# Fitting a minibinder to dephospho-CoA kinase

This site on bacterial dephospho-CoA kinase asks a binder to do two things at once. Its helices carry nonpolar side chains interspersed with arginines and carboxylates, so a partner has to cover greasy surface without stranding the neighboring charges away from water.

Target sequence: MILIALTGGIGSGKSRAAAILEEFGAHSISADRLARETLERGEDGYNEVVAFFGDEILSEGQIDRQKLAKIVFNDAEALEKLESITHPLVRNKFISETRTLPENAVVVYEIPLLAESISRQKQLDFDHVIVLESNTELRIARLVERGMSAKDAQLRIATQHSDEQRKKIATHLINNEGTLEELMSELSAWWKTFISPDFAK

Starting minibinder, 78 residues: MREEVRERFLKLSEEKKNEVFNNFVRYYNKRMYPLLPDDDDPILKWIKEEFENLKSGKLEEISDTLLEKILELIEEAE

Predicted starting complex, target first:
Amino acid sequence: MILIALTGGIGSGKSRAAAILEEFGAHSISADRLARETLERGEDGYNEVVAFFGDEILSEGQIDRQKLAKIVFNDAEALEKLESITHPLVRNKFISETRTLPENAVVVYEIPLLAESISRQKQLDFDHVIVLESNTELRIARLVERGMSAKDAQLRIATQHSDEQRKKIATHLINNEGTLEELMSELSAWWKTFISPDFAK
Amino acid sequence: MREEVRERFLKLSEEKKNEVFNNFVRYYNKRMYPLLPDDDDPILKWIKEEFENLKSGKLEEISDTLLEKILELIEEAE
């Protein structure tokens, strides 16, 4: 199995890059999706979190992340407990999903805040770390098109790790400032070099 | 402690006030990722409200846990 971490700042185009890599034959797994699944009704994470925090964190039978966030934001011991329950379960969910794949699979693990969580994520032993880069103005424009105000987009970018911090964890930097075709071309060249030299000419 | 934290925050330059706020958001995101609510808009709005409480003097609205963390970040910015 080849394990690729895919990350970049907000508005850098991670989901599009993941979709392109899937067209090349990768299996994409989203860290955000695994986290949501861990807290779904019927999962061990749901049961353990509700058992500790009580039914007050629920809305319509589902964990209300804002209510949970408010509690742990104001209580350091509660935050530590939440982390101790959820981080191992998310990691185990990732490992379990990869076990359903062929032995020679190429897996893309999409982790938006990889730089911020690198000490915890290193346990997965990535073969490659792809960092997408886009200039700040373009990232803001993409976020505004998605319905975010320009002021909020600027703040979200400012509250993430810098491009320099992301470069420190990258094995590969891929620029996403042009067309879809340019991104596909750059990812295809990367794939041919590091994953499959015989990938379609 | 509460009024002292507020007074020290207000003495910071606007650049350093923004640094304290941004580092508070980064700290929170680091601890809770990937379990944070989607897009963080509700969380970010909520954090903005806490800092407005600090600036306006509504200090009873802010937990001791939050004030202690804000103080740590103020000390790093000073």
């Amino acid at each position: 199995m080849i394990l690729i971490a895919l990350t970049g700042g907000i508005g850098s185009g991670k989901s599009r890059a993941a979709a392109i890599l899937e067209e090349f034959g990768a299996h994409s797994i989203s860290a955000d999706r695994l986290a949501r699944e861990t807290l779904e009704r019927g999962e061990d994470g749901y049961n353990e979190v509700v058992a500790f925090f009580g039914d007050e964190i629920l809305s319509e039978g589902q964990i209300d992340r804002q209510k949970l966030a408010k509690i742990v934001f104001n209580d350091a011991e509660a935050l530590e407990k939440l982390e101790s329950i959820t981080h191992p379960l998310v990691r185990n969910k990732f490992i379990s999903e990869t076990r359903t794949l062929p032995e020679n699979a190429v897996v893309v693990y999409e982790i938006p805040l990889l730089a911020e969580s690198i000490s915890r994520q290193k346990q997965l032993d990535f073969d490659h770390v792809i960092v997408l880069e886009s200039n700040t103005e373009l990232r803001i424009a993409r976020l505004v098109e998605r319905g975010m105000s320009a002021k909020d987009a600027q703040l979200r970018i400012a509250t993430q790790h810098s491009d320099e911090q992301r470069k420190k964890i990258a094995t590969h930097l891929i620029n996403n400032e042009g067309t879809l075709e340019e991104l596909m071309s750059e990812l295809s060249a990367w794939w041919k070099t590091f994953i499959s030299p015989d990938f379609a000419k | 402690m509460r009024e002292e934290v507020r007074e020290r925050f207000l003495k910071l330059s606007e650049e350093k006030k923004n640094e304290v706020f941004n580092n508070f958001v980064r700290y929170y995101n680091k601890r809770m990722y990937p379990l944070l609510p989607d897009d963080d808009d509700p969380i970010l709005k909520w954090i903005k409200e806490e800092f407005e409480n600090l600036k306006s003097g509504k200090l009873e609205e802010i937990s001791d846990t939050l004030l202690e963390k804000i103080l740590e970040l103020i000390e790093e910015a000073e």

The binder meets the target through helices 2, 3 and 4 and the loops between them. Each trial mutates the running best and is compared with it. The structures and binding effects are plausible, but all are computed, not measured.

## The end of helix 2 and the start of helix 4

Trial 1, L35V, is predicted to be helpful. At the end of binder helix 2, leucine lies against target L39 and T86. Valine keeps T86, lets go of L39 and makes a backbone hydrogen bond to target R65. The backbone at binder K30 and R31 also gains hydrogen bonds, so the shorter side chain may let this helix end settle differently. V35 is carried forward.

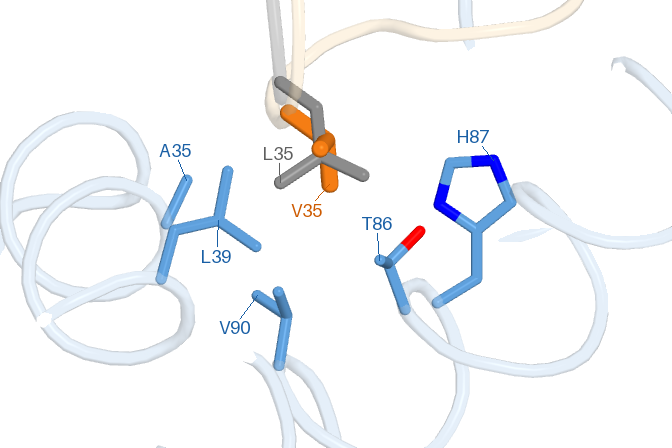
L35V beside target L39, T86 and H87, with the old side chain gray, the new one orange and target residues blue. Each close-up shows one of several predicted models, with close polar atoms joined by dashes; the text follows the consensus of the predictions, so the two can differ.

Trial 2 makes L66I in helix 4, and predicted affinity is lower. Leucine only grazes target F73 and N74, whereas isoleucine rests on F73. Farther off, binder R31 loses its backbone bond to target R120 and binder M32 leaves target L82. With gains and losses mixed, the contacts offer no clear cause. L66 stays.

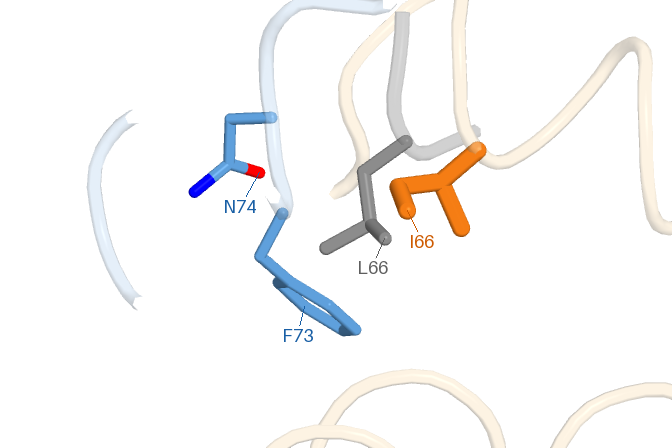
L66I with target F73 and N74.

## Along helices 2 and 3

In trial 3, N29Q+D41M gives higher predicted affinity. In helix 2, glutamine loosens the contact that asparagine has with target L113. In helix 3, methionine replaces a salt bridge to target R156 with packing against the same arginine. Exposed salt bridges often barely repay their desolvation, which could favor this exchange, but the two mutations cannot be credited separately. Both enter the running best.

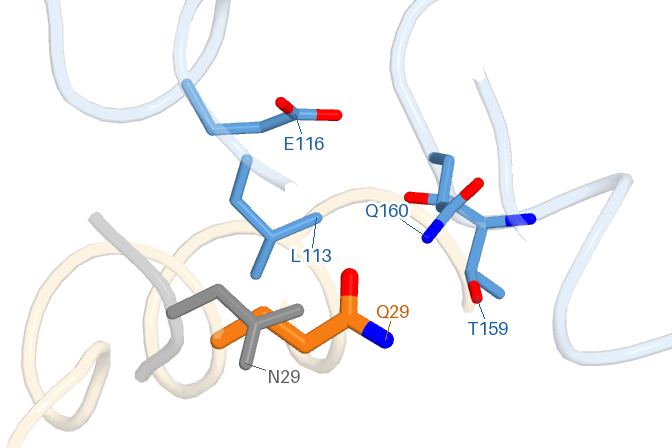
N29Q among target L113, E116, T159 and Q160.

Trial 4 reverses two charges with K30E+E50K and is predicted to be harmful. Binder E30 keeps the backbone bond to target R120 but brings a carboxylate against target E116. In helix 3, binder E50 leans on target F73, while lysine finds no stable partner. Charge repulsion or poorer cover of the ring could be responsible, and the pair is dropped.

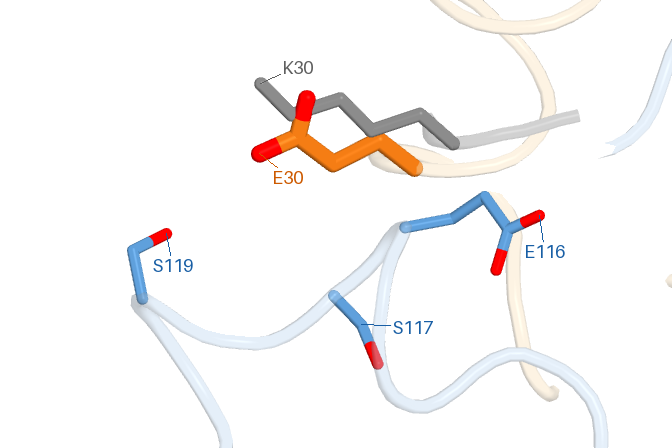
K30E near target E116, S117 and S119.

## Around target F73 and its helix

Predicted affinity is lower with W46A, trial 5. From binder helix 3, the tryptophan spreads over target A69, K70 and F73, but alanine reaches only F73. A methyl group presumably cannot replace the broad indole face on this stretch of helix, and W46 is retained.

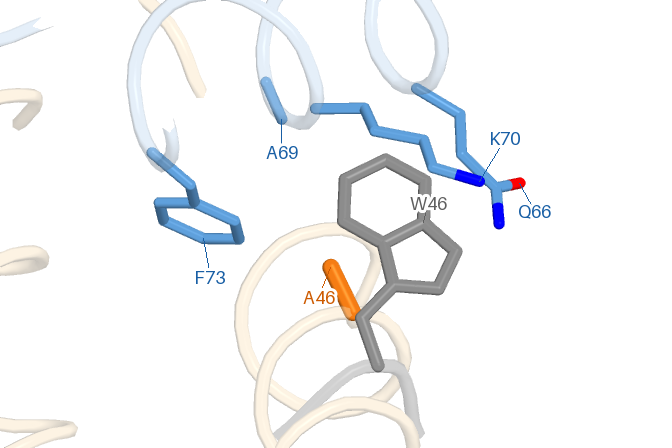
W46A facing target Q66, A69, K70 and F73.

Trial 6, L66V, is predicted to be harmless, with no real gain either. In the current model, both leucine and valine touch target F73. Because valine is also beta-branched, branching alone does not account for the earlier isoleucine result. The running best keeps leucine.

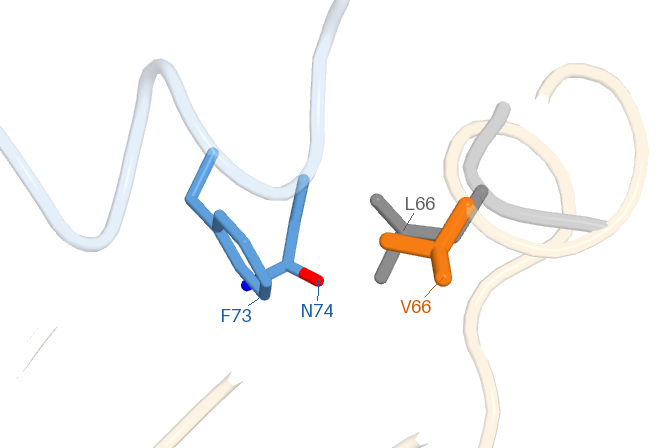
L66V next to target F73 and N74.

Trial 7 introduces L36D, a mutation predicted to be harmful. From the loop after binder helix 2, leucine nestles among target R65, L68, A69 and L82. Aspartate holds none of them, not even the arginine. In this pose, the mostly nonpolar patch probably offers too little to draw a carboxylate out of water. L36 remains.

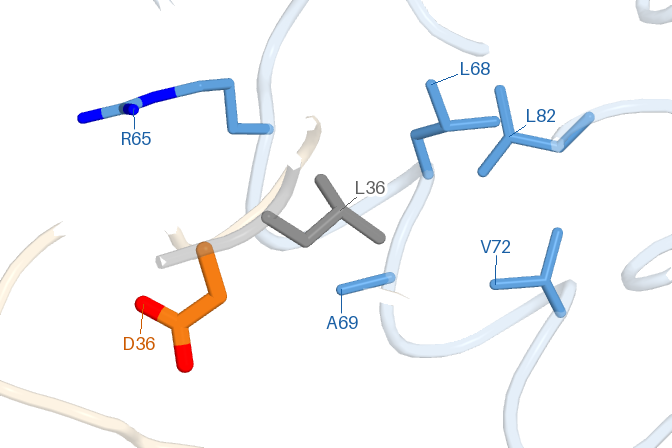
L36D with target R65, L68, A69, V72 and L82.

## The flanks at target N74 and R156

Trial 8, M41D+K55V+T65L, has much lower predicted affinity and is discarded. Binder D41 regains its salt bridge to target R156, while binder K48 loses its own to target D152. Position 55 in helix 3 has no lasting target contact with either side chain, and in helix 4 leucine covers target N74, D75 and A76 as threonine does. Restoring an ion pair is no guarantee of improvement, though the contacts do not single out a culprit.

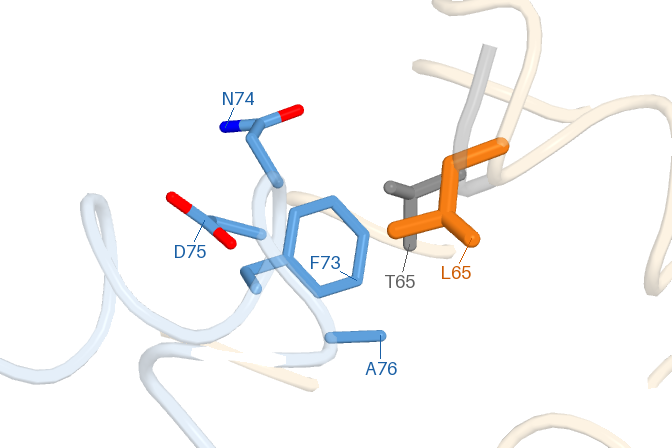
T65L alongside target F73, N74, D75 and A76.

L44Q, in trial 9, is predicted to be harmful. Glutamine preserves this helix 3 position's contact with target L155 and adds a hydrogen bond to target T159, but the bridge from binder K48 to target D152 disappears. The new bond may not repay the cost of partly burying an amide. Leucine is kept.

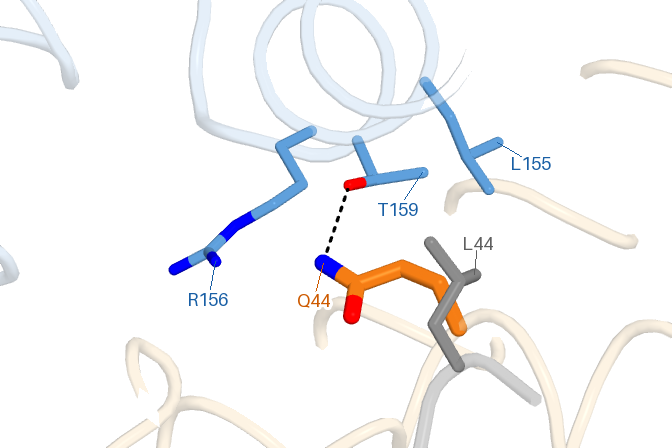
L44Q opposite target L155, R156 and T159.

## The face of helix 2 and its neighbors

Trial 10 combines Y33E+I47W+K48E, and predicted affinity is far lower. Binder Y33 lies on target I111, P112 and L113; glutamate abandons them and sits near the like charge of target D32. Binder E48 cannot keep lysine's bridge to target D152, while binder W47 still meets target F73. The pose shifts as well. Placing acids near acids is a likely contributor, and none of the three is kept.

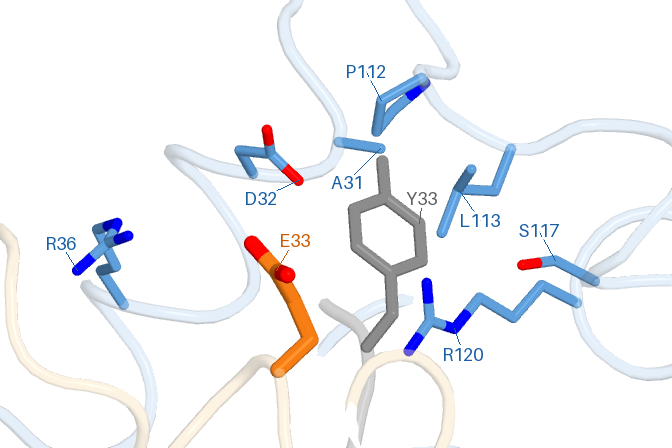
Y33E amid target D32, R36, P112, L113 and R120.

With R26V in trial 11, predicted affinity is lower. The binder's arginine reaches from helix 2 to hydrogen-bond with the backbone of target A158 and T159, at a helix end where carbonyls tend to be available. Valine only brushes target T159 and H161, and probably falls short in both reach and hydrogen-bond donors. R26 stays.

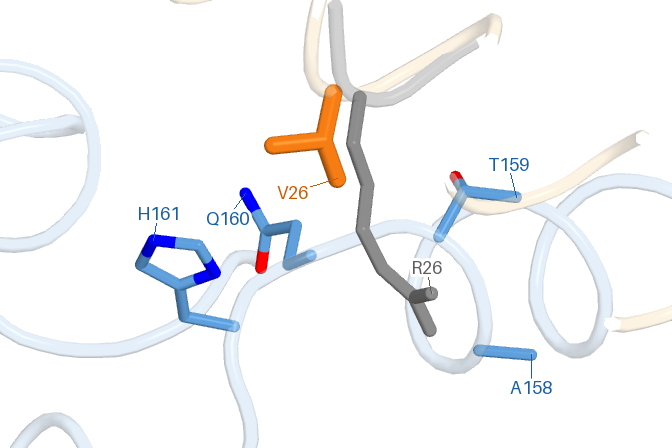
R26V beside target A158, T159, Q160 and H161.

Trial 12, R31I+I47Y, is predicted to be very harmful. Binder R31 suits a mixed surface, lying along target L79 and E83 while pairing with the latter's charge. Isoleucine retains only L79. Tyrosine at binder position 47 keeps the contact with target F73, and binder L36 slips from its patch. The lost salt bridge is a reasonable suspect, but so is the added bulk at 47. Neither mutation is kept.

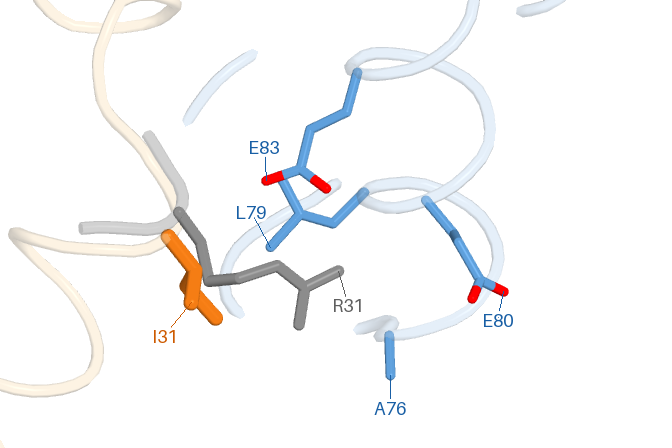
R31I against target A76, L79, E80 and E83.

Trial 13, Y33I+I43F+T65H, is predicted to be helpful. Binder I33 sits against target D32, giving up tyrosine's contacts with target I111, P112, L113 and R120. In helix 3, position 43 goes from skimming target F73 to having no consistent partner. In helix 4, H65 keeps threonine's contacts and adds a hydrogen bond to the backbone of target F73.

The pose shifts too: binder L36 leaves its nonpolar patch, binder P34 meets target L39, and binder N22 bonds to the backbone of target A158. The benefit may come from this reseating, and no single mutation can claim it. All three are carried forward.

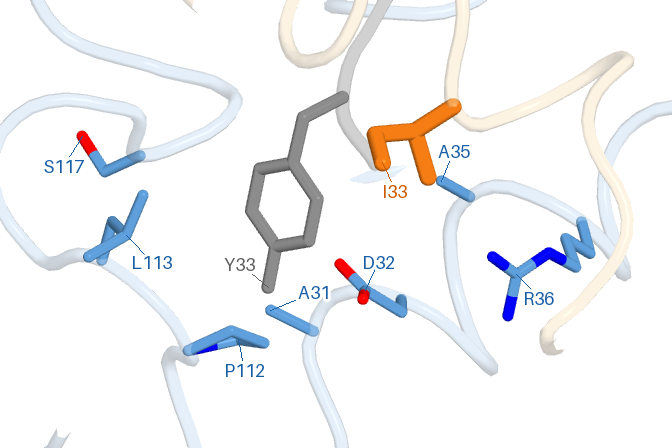
Y33I with target D32, A35, R36, P112 and L113.

## The loop into helix 3

Trial 14 makes D40Y, and predicted affinity is lower. In the new pose, this aspartate at the start of binder helix 3 forms a salt bridge with target R156, whereas tyrosine simply lies against it. Binder D39 picks up a bridge to that arginine, apparently without making up the difference. Aspartate also tends to stabilize the first turn of a helix, which may matter here. D40 is retained.

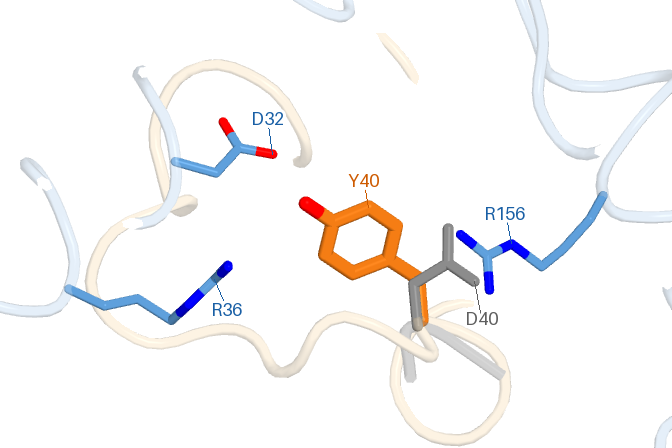
D40Y near target D32, R36 and R156.

L36Y+W46V, trial 15, is predicted to be severely harmful. Beforehand, binder L36 makes a backbone hydrogen bond to target R36, and binder W46 covers target A69, K70 and F73. The mutant cannot be placed reliably, so there are no new contacts to interpret. Loss of the indole would fit the W46A result, although the tyrosine may contribute. Both are dropped.

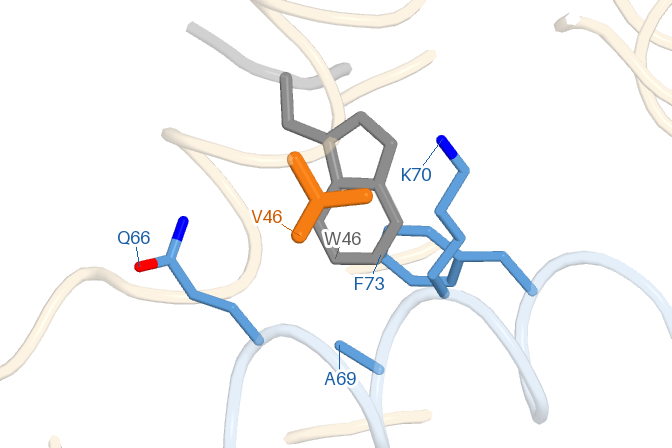
W46V with target Q66, A69, K70 and F73.

## Across the site, from target F73 to T159

In trial 16, R26L+V35Q+L44D leaves predicted affinity much lower. Binder L26 touches target T159 but forfeits arginine's bonds to the target backbone. As the pose shifts, binder position 35 trades target L68 and A69 for L82, E83, T86 and a hydrogen bond to H87. Binder D44 stays on target L155 and forms a salt bridge with R156. The new polar links do not rescue the set, in keeping with the single mutations at 26 and 44, and it is discarded.

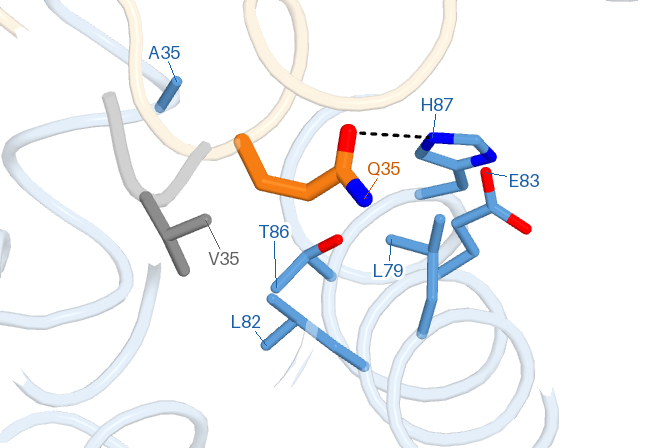
V35Q near target L82, E83, T86 and H87, with the old binder laid onto the new pose.

Trial 17, F24Y, is predicted to be strongly harmful. Either ring reaches from binder helix 2 to target F73, yet with tyrosine the binder moves, and its N22 and R26 lose bonds to the backbone of target A158 and T159, respectively. The hydroxyl may be hard to accommodate, though the local contact does not show why. F24 stays.

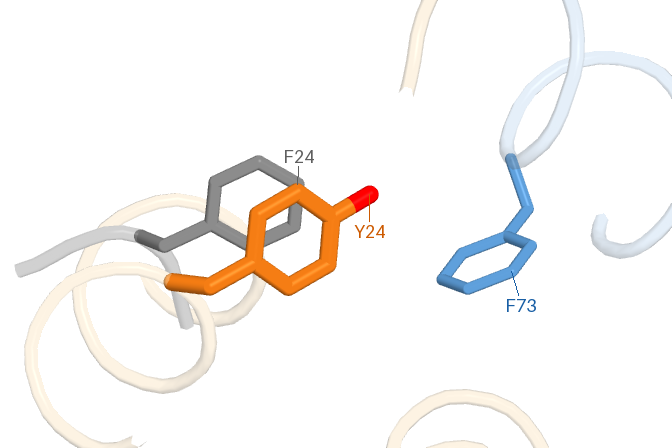
F24Y beside target F73.

Predicted affinity is far lower for R31F+L36S in trial 18. Phenylalanine cannot reproduce the salt bridge from binder R31 to target E83, and serine replaces the loop leucine whose backbone bonds to target R36. No dependable model of the complex emerges, so the cause is uncertain. The running best is unchanged.

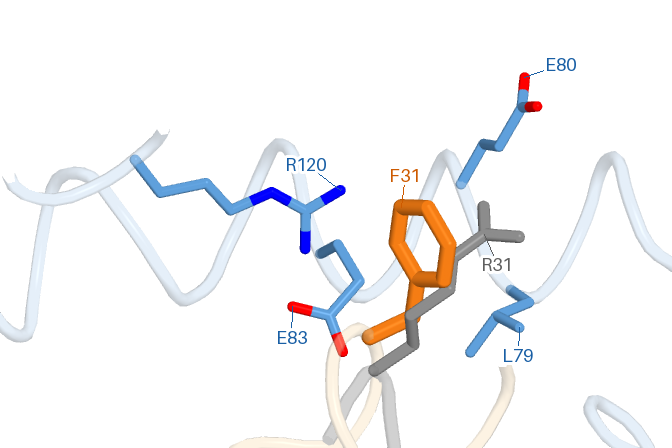
R31F with target L79, E80, E83 and R120.

## The interface as a whole

The overall best comes from trial 13 and carries N29Q+Y33I+L35V+D41M+I43F+T65H. Its predicted affinity is far higher than that of the starting design, and its interface is modelled with confidence.

Final sequence: MREEVRERFLKLSEEKKNEVFNNFVRYYQKRMIPVLPDDDMPFLKWIKEEFENLKSGKLEEISDHLLEKILELIEEAE

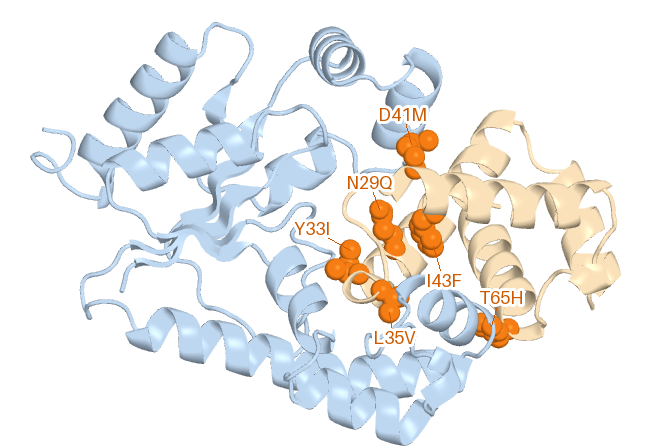
The final complex, with the target pale blue, the binder pale orange and side chains that differ from the start as orange spheres.

The predictions favor a largely nonpolar collar around target F73, built from binder F24, Y28, M32, W46, I47 and L66. They prefer the broad tryptophan at 46 and a ring without a hydroxyl at 24, and accept leucine or valine, but not isoleucine, at 66. Beside target L155 and R156, they favor leucine at binder position 44.

The favored polar anchors are binder R26 against the backbone of target A158 to Q160, binder D40 against target R156, and probably binder R31 against target E83, although R31 is only mutated in combinations. In the binder, compact valine is preferred to leucine at 35, while Q29 with M41, and I33 with F43 and H65, are supported only as groups.

The predictions argue against shrinking the tryptophan, replacing those anchors with uncharged side chains, putting polar groups at binder positions 36 and 44, and probably setting acids beside target D32, E116 or D152. They favor a new hydrogen bond or salt bridge only when the rest of the interface accommodates it.